The target was FMN reductase (NADH) RutF from Alphaproteobacteria.

Target sequence: MTQDNTQELFKQGMQLLAASTTIITSEHDGARAGMAATAVTSLAADPPSLLICTNRTARTFDYIMGSNKFAVNVVPDSLTDVVGAFSSKEDKEKQFQMAGTWERSAGGLPILKEAVASFECTVSEWTDAHTHRVFFGLVDAVHLNPQASALIYAQRGFYKLAPVAA

Starting minibinder: SRRLTEEEAIEKLLRLFAEAVREAEEAFAEGDAARFFEAMHRASVLYDVLRAKGVPDGEIFEEVLRR

Folding the sequences together gives this model.
Amino acid sequence: MTQDNTQELFKQGMQLLAASTTIITSEHDGARAGMAATAVTSLAADPPSLLICTNRTARTFDYIMGSNKFAVNVVPDSLTDVVGAFSSKEDKEKQFQMAGTWERSAGGLPILKEAVASFECTVSEWTDAHTHRVFFGLVDAVHLNPQASALIYAQRGFYKLAPVAA
Amino acid sequence: SRRLTEEEAIEKLLRLFAEAVREAEEAFAEGDAARFFEAMHRASVLYDVLRAKGVPDGEIFEEVLRR
Repeated sequence: MTQDNTQELFKQGMQLLAASTTIITSEHDGARAGMAATAVTSLAADPPSLLICTNRTARTFDYIMGSNKFAVNVVPDSLTDVVGAFSSKEDKEKQFQMAGTWERSAGGLPILKEAVASFECTVSEWTDAHTHRVFFGLVDAVHLNPQASALIYAQRGFYKLAPVAA
Repeated sequence: SRRLTEEEAIEKLLRLFAEAVREAEEAFAEGDAARFFEAMHRASVLYDVLRAKGVPDGEIFEEVLRR
């Protein structure tokens, strides 16, 4: 096959990569905001660190800038309606009331009680890339629910995990 | 938090990308599928960020070869 076909196969292949669905949340001056996201990746375990990428027009971006903190909440497969809420045009407080059980952490951040995992982070560094800001975060706290299974975004859809038979 | 200069950001992202690719190569050679896909996901996000900052493929992959 020629190299002319490689770019198209690459694009098709990248659509097959699965990702956990997250809600990125923050707080500023007593108000909370969140947004659905999949552009999240770990960077290192020592120190525990990760990267998120947010659109600079999102309300959650404003709150991250104000508080210098954010949380990454891994959505369980039982709560696809949480993704719907944070993708809606409703105001930010109403989105938290539509789905999920949201609690305030000791650090003031909105944490999804049902999340598979939640990572509370402080922004250490940032840079801009096109319309988005890339935040480098140091992980301050981790909350785990090992009995929950992640909601997976792949192939332009949402899926549950299923074990591969032995 | 500190705003990275463009030069600092590109250098940091290139280093992180090269490390993720090397981790993926090692995991593949060892038959460690979980580690391989975790490293590939990390590389994919970093690559997208580098491209969004305007870094061309030649520069991105030159850093991988250097490591």

All structures and binding effects here came from computational prediction, and none was measured.

The first trial changed the binder's arginine 3 to asparagine, valine 45 to leucine and alanine 52 to methionine. Arg3, in the opening loop, had touched the target's Trp126 and formed a salt bridge with Asp128, while Val45 and Ala52, in the second helix, had met its Thr41 and Ala129. Computed binding was essentially unchanged, and the starting design remained the parent sequence. Asn3 gave up the salt bridge, Met52 stayed on Ala129, and Leu45 extended to the target's Ala39, Val40 and Leu51. Gains and losses may have cancelled.

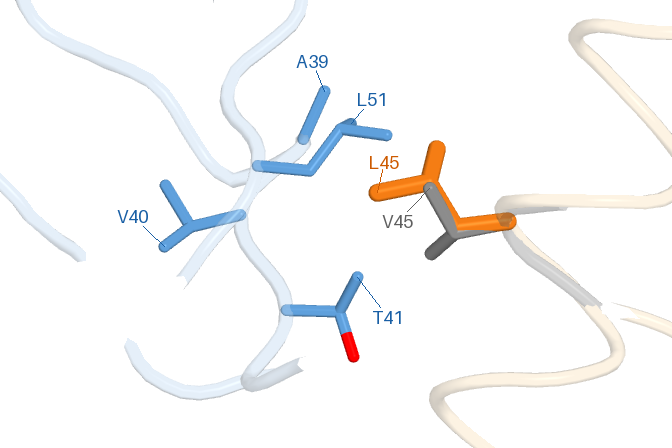
Valine 45 to leucine beside target Ala39, Val40, Thr41 and Leu51, with the old side chain gray, the new one orange and the target blue. Each close-up shows one of several predicted models, with close polar atoms joined by dashes; some don't hold up in repeat predictions, and the text doesn't count them.

Trial 2 combined arginine 3 to isoleucine, lysine 12 to arginine and alanine 52 to aspartate. Lys12, in the binder's first helix, had paired with the target's Glu125 and leaned on Phe136. The variant scored far below the parent sequence, with no reliable binding pose. A negative charge near the target's Ala129 and acidic Asp128 was one possible cause.

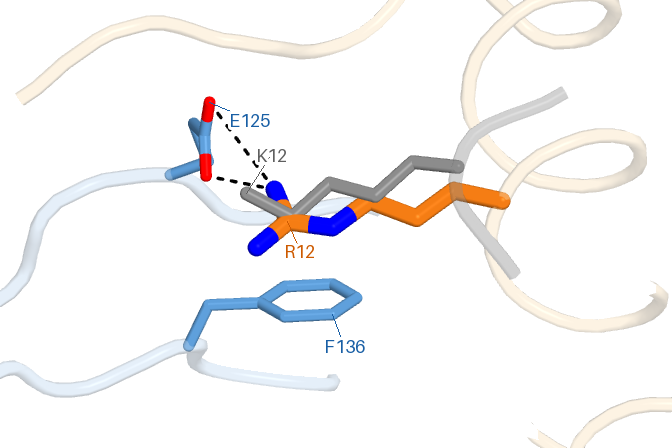
Lysine 12 to arginine, with target Glu125 and Phe136.

Trial 3 took serine 1 to valine, arginine 3 to asparagine, glutamate 6 to asparagine and lysine 53 to valine. Ser1 had hydrogen-bonded to the target's Asn68 and Trp126, Glu6 had only grazed Thr127 and Asp128, and Lys53 had bonded to Thr127 and the Asp128 backbone. Computed binding went down. Both valines kept some packing, but their nonpolar side chains could not supply the old hydrogen bonds, which probably mattered.

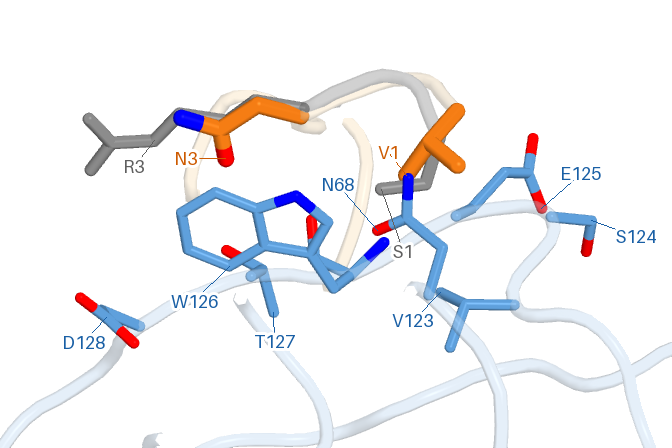
Serine 1 to valine and arginine 3 to asparagine, near target Asn68 and Val123 through Asp128.

In trial 4, leucine 4 went to valine, leucine 16 to tyrosine and lysine 53 to arginine. Leu4 had rested on the target's Glu125 and Phe136 while pairing backbones with Trp126, and Leu16 had brushed Leu43 and Phe136. Predicted binding fell sharply, and no dependable complex emerged. The shorter valine may have failed to reach Phe136, though either bulkier replacement could also have interfered.

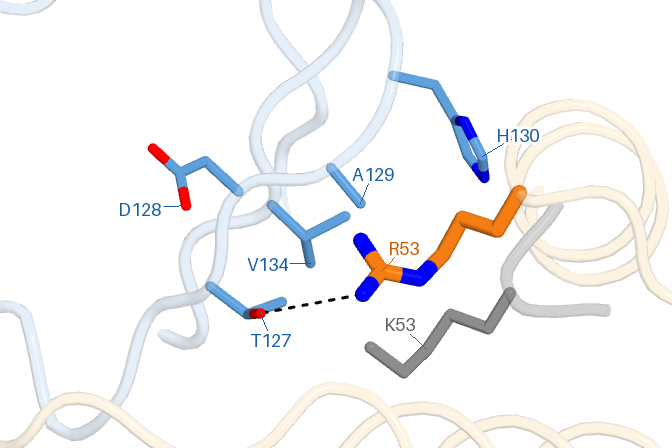
Lysine 53 to arginine, with target Thr127, Asp128, Ala129, His130 and Val134.

Trial 5 changed arginine 3 to alanine, alanine 9 to threonine and valine 45 to isoleucine. The binder's small Ala9 had sat against the target's Thr127. The set was computed to be strongly unfavorable, leaving the binder's placement uncertain. Branching next to the backbone at position 9 might have crowded that contact, but the edits could not be separated.

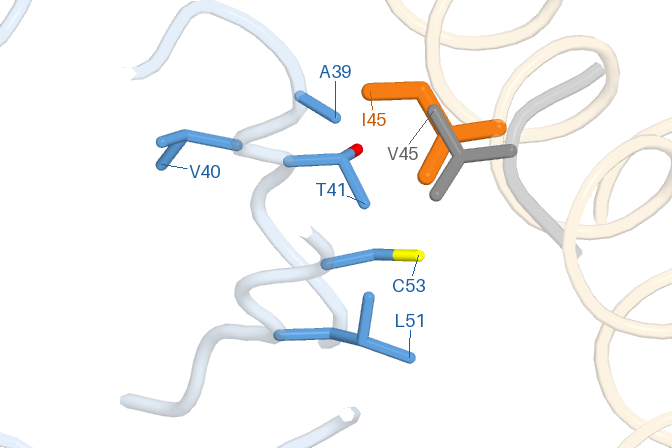
Valine 45 to isoleucine, with target Ala39, Val40, Thr41, Leu51 and Cys53.

Trial 6 brought serine 1 to glutamine, leucine 4 to histidine, glutamate 6 to arginine and valine 45 to tyrosine, mostly in the stretch lying along the target's Val123 to Asp128. These edits were expected to reduce affinity greatly, and no convincing pose was found. Polar histidine may have suited the target's Phe136 poorly, and tyrosine may have been too large beside its Thr41.

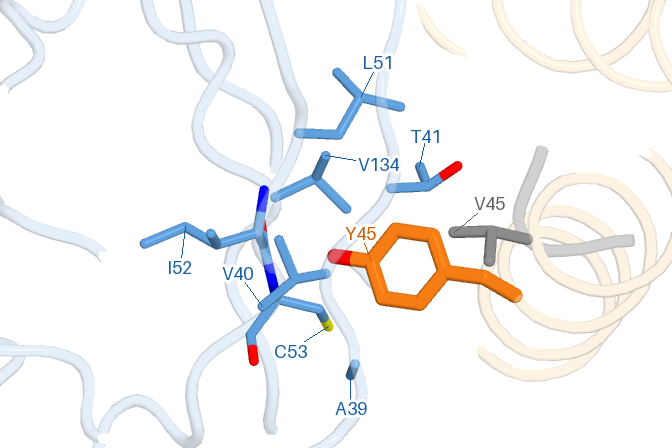
Valine 45 to tyrosine, near target Ala39 through Thr41, Leu51 through Cys53 and Val134.

Trial 7 changed lysine 12 to arginine, histidine 41 to lysine, arginine 42 to lysine and lysine 53 to serine. The binder's His41 had hydrogen-bonded to the backbone of the target's Val40, and Arg42 had skimmed Thr41, Ser42 and Leu43. The result scored below the parent sequence. Arg12 preserved the Glu125 salt bridge and Lys42 bonded to the Leu43 backbone, but Lys41 and the short Ser53 lost their predecessors' hydrogen bonds. Those losses seemed the likelier cause.

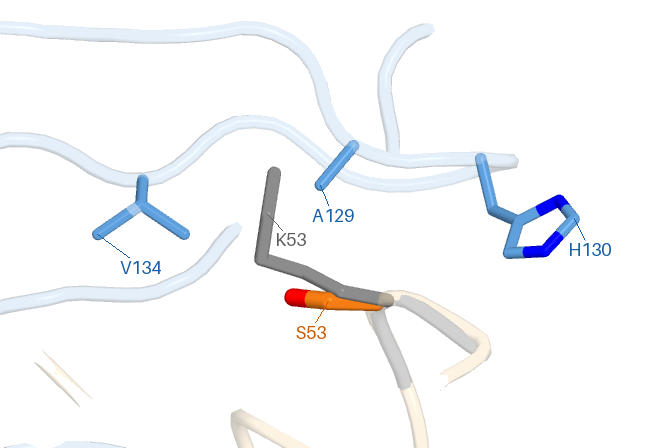
Lysine 53 to serine near target Ala129, His130 and Val134, with the old binder laid onto the new pose.

Trial 8 took histidine 41 to leucine, arginine 42 to leucine and valine 49 to alanine. Val49, in the binder's second helix, had been seated on the target's Val134. The edits were predicted to diminish binding. Leu42 settled against the target's Thr41 and Leu43, but Leu41 offered no side-chain hydrogen bond and Ala49 hardly reached Val134. The added packing apparently could not make up for this.

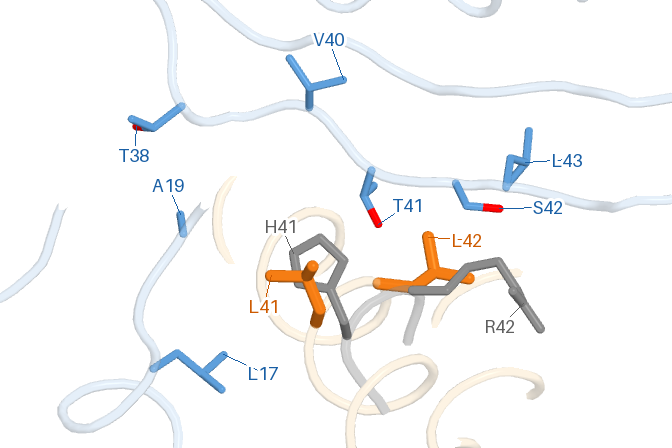
Histidine 41 to leucine and arginine 42 to leucine, with target Leu17, Ala19, Thr38 and Val40 through Leu43.

In trial 9, arginine 3 became lysine, lysine 12 became arginine and arginine 42 became asparagine. The first two had formed salt bridges with the target's Asp128 and Glu125, while the third had made little contact. Computed binding dropped. Asn42 gained hydrogen bonds to the target's Thr41 and Ser42, and Arg12 held its bridge. Lys3 lost Asp128, but so had Asn3 in trial 1 at no net cost, so the contacts left the decline unexplained.

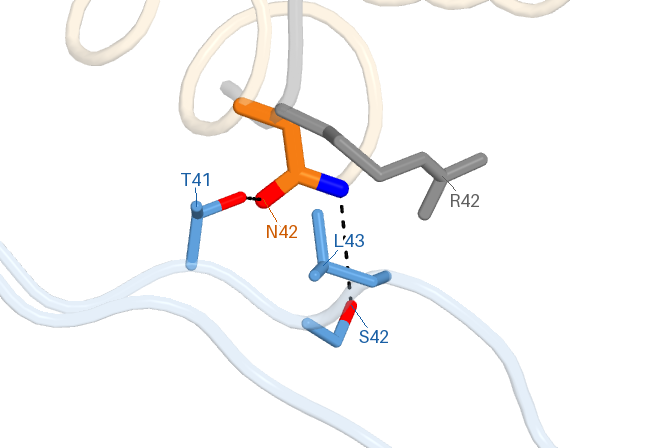
Arginine 42 to asparagine, with target Thr41, Ser42 and Leu43.

Trial 10 combined leucine 4 to valine, glutamate 6 to serine, valine 49 to isoleucine and alanine 52 to glycine. Leu4, Val49 and Ala52 had provided nonpolar contact with the target's Phe136, Val134 and Ala129, respectively. The variant scored far lower and had no trustworthy pose. Valine at position 4 was again a suspect, as was glycine, which tends to loosen helices.

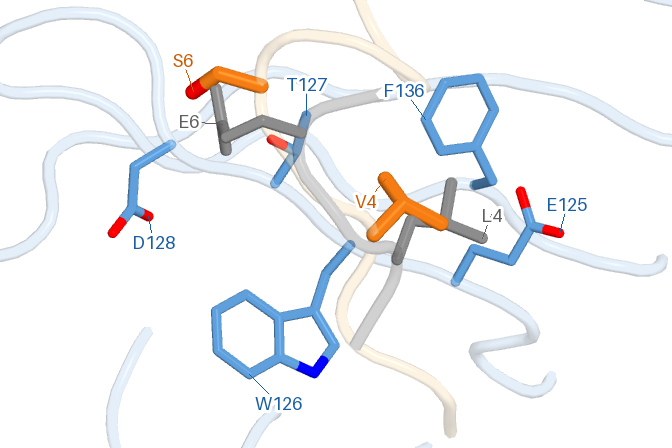
Leucine 4 to valine and glutamate 6 to serine, with target Glu125 through Asp128 and Phe136.

Trial 11 changed serine 1 to glycine, arginine 3 to tyrosine and alanine 52 to histidine, where the old residues had touched the target's Asn68, Trp126 and Ala129, among others. It scored about level with the parent sequence, which was retained. Gly1 bonded to Asn68 and Trp126 through its backbone, Tyr3 lay on Trp126 and Thr127, and His52 reached the target's His132. The new packing may have offset the missing Asp128 salt bridge.

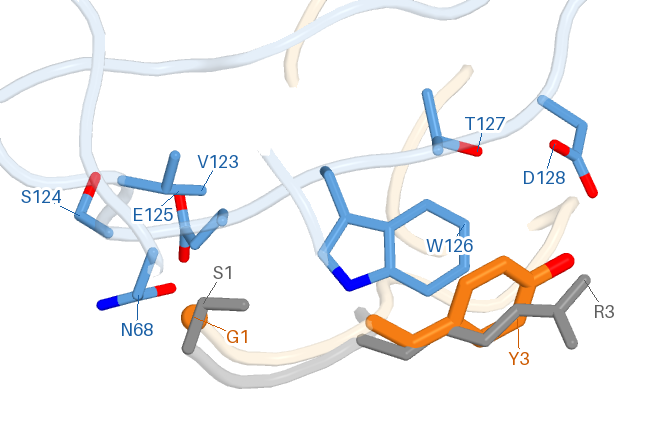
Serine 1 to glycine and arginine 3 to tyrosine, near target Asn68 and Val123 through Asp128.

Trial 12 took arginine 3 to leucine, leucine 13 to lysine, valine 49 to methionine and alanine 52 to tryptophan. The binder's Leu13 had pressed against the target's Phe136. Computed binding went down steeply, with no credible docked structure. Burying a charge at Phe136 could have been costly, as could the extra bulk at positions 49 and 52.

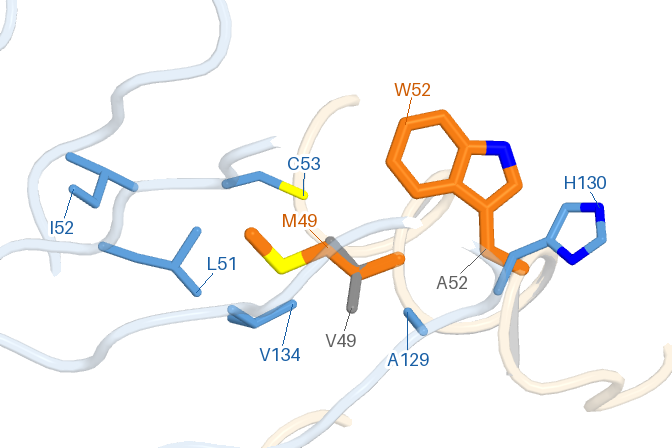
Valine 49 to methionine and alanine 52 to tryptophan, laid onto the earlier design's pose near target Leu51, Cys53, Ala129 and Val134.

Trial 13 joined serine 1 to glutamine, arginine 3 to tyrosine, lysine 12 to arginine and alanine 52 to glycine. The old residues had all met the target's Val123 to Ala129 stretch. The combination was computed to be highly unfavorable, and its pose was unresolved. Tyr3 and Arg12 had each appeared in docked variants, so suspicion fell more on Gln1 and Gly52.

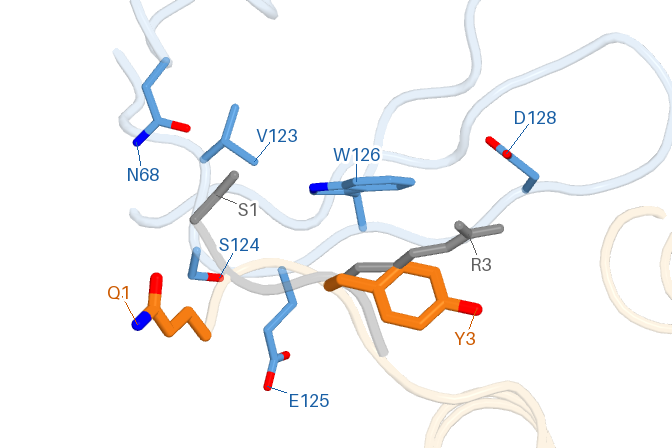
Serine 1 to glutamine and arginine 3 to tyrosine, laid onto the earlier design's pose near target Asn68, Val123 through Trp126 and Asp128.

Trial 14 changed lysine 12 to arginine, leucine 16 to isoleucine and lysine 53 to isoleucine. Leu16 had been only loosely engaged, whereas Lys53 had bonded to the target's Thr127 and Asp128. The edits were expected to reduce affinity. Ile16 packed against the target's Leu43, but Ile53 kept only Ala129, and the binder's His41 lost its backbone bond. As with valine and serine, removing lysine's long polar reach probably hurt.

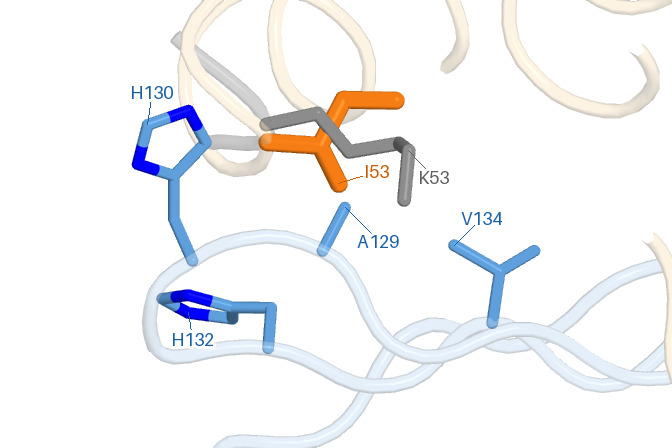
Lysine 53 to isoleucine near target Ala129, His130, His132 and Val134, with the old binder laid onto the new pose.

Trial 15 brought arginine 3 to asparagine, phenylalanine 37 to asparagine, arginine 42 to lysine and alanine 52 to methionine. Phe37, in the binder's second helix, had had no consistent target contact, and Arg42 only a marginal one. This variant scored far above the parent sequence and replaced it, carrying all four edits forward.

Lys42 packed against the target's Thr41 and Leu43 and bonded to the Leu43 backbone, Met52 covered Ala129 and His132, and Asn37 brushed Ala18. The binder's unchanged Glu38 also bonded to the target's Ser42. Since Asn3 and Met52 had brought no net gain in trial 1, the edits at 37 and 42 may have helped seat the helix, though neither was tested alone.

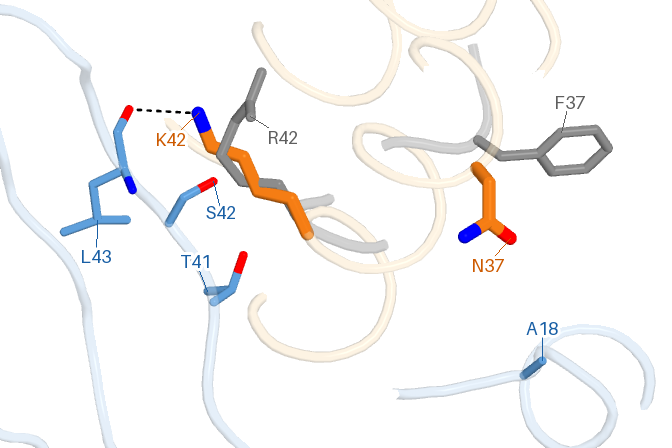
Arginine 42 to lysine and phenylalanine 37 to asparagine, with target Ala18, Thr41, Ser42 and Leu43.

Trial 16 changed leucine 4 to valine, lysine 12 to glutamate, lysine 53 to arginine and phenylalanine 61 to alanine. Phe61, in the binder's third helix, had lain against the target's Gln7 and Phe10. Predicted binding fell far below that of the new parent sequence, with no reliable pose. Glu12 would probably have repelled the target's Glu125, and Ala61 removed an aromatic contact, so there were several plausible causes.

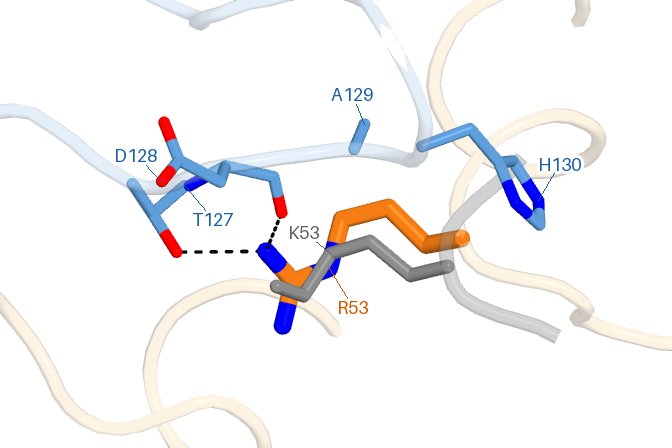
Lysine 53 to arginine, with target Thr127 through His130.

Trial 17 combined lysine 12 to arginine, phenylalanine 28 to lysine and valine 49 to isoleucine. Lys12 had paired with the target's Glu125, Phe28 had made no lasting contact, and Val49 now touched Cys53 and Val134. The edits were predicted to boost binding, and all three entered the parent sequence.

Arg12 kept the salt bridge, Lys28 stayed clear of the target, and Ile49 added the target's Leu51, plausibly filling that nonpolar patch better. The binder's Asn37 gained a bond to the Ala18 backbone, while Lys42 lost Leu43 and Glu38 lost Ser42. Arg12 and Ile49 had both appeared in lower-scoring variants, so their value may have depended on the accompanying edits.

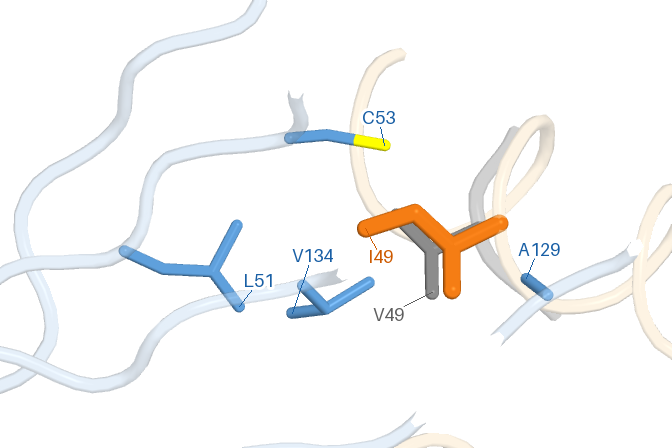
Valine 49 to isoleucine, with target Leu51, Cys53, Ala129 and Val134.

The best design came from trial 17. It carried Asn3, Arg12, Lys28, Asn37, Lys42, Ile49 and Met52, and scored far above the start with a confidently predicted interface.

Final minibinder: SRNLTEEEAIERLLRLFAEAVREAEEAKAEGDAARFNEAMHKASVLYDILRMKGVPDGEIFEEVLRR

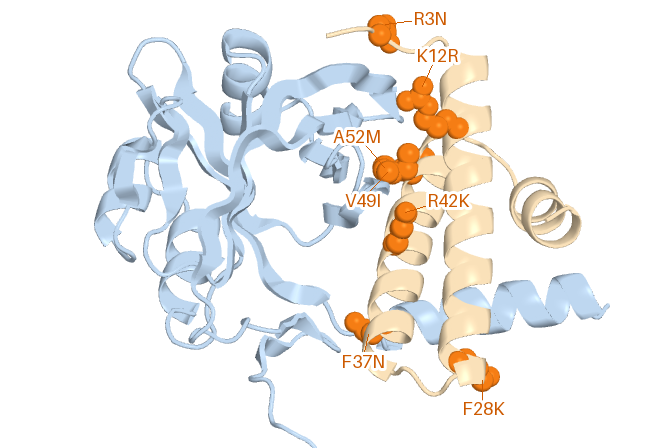
The final complex, with the target pale blue, the binder pale orange and side chains that differ from the start as orange spheres.

The predictions favored a binder that paired the backbone of residues 2 and 4 with the target's Ser124 and Trp126, placed leucine at 4 against Phe136, and offered Glu125 positive charges from 2 and 12. Along the second helix, they favored histidine at 41 and lysine at 53 for hydrogen bonds to the target's backbone, a medium-sized branched side chain at 49 for Leu51, Cys53 and Val134, and methionine at 52 for Ala129 and His132. Asparagine at 37 and lysine at 42 accompanied the largest gain, and the binder's Phe17, Tyr47 and Phe61 gathered around the target's Phe10.

The salt bridge from position 3 appeared dispensable. Although no edit was tested alone, the predictions argued against replacing the binder's Leu4, His41 or Lys53, against putting glutamate at 12 or lysine at 13, and against glycine, aspartate or tryptophan at 52.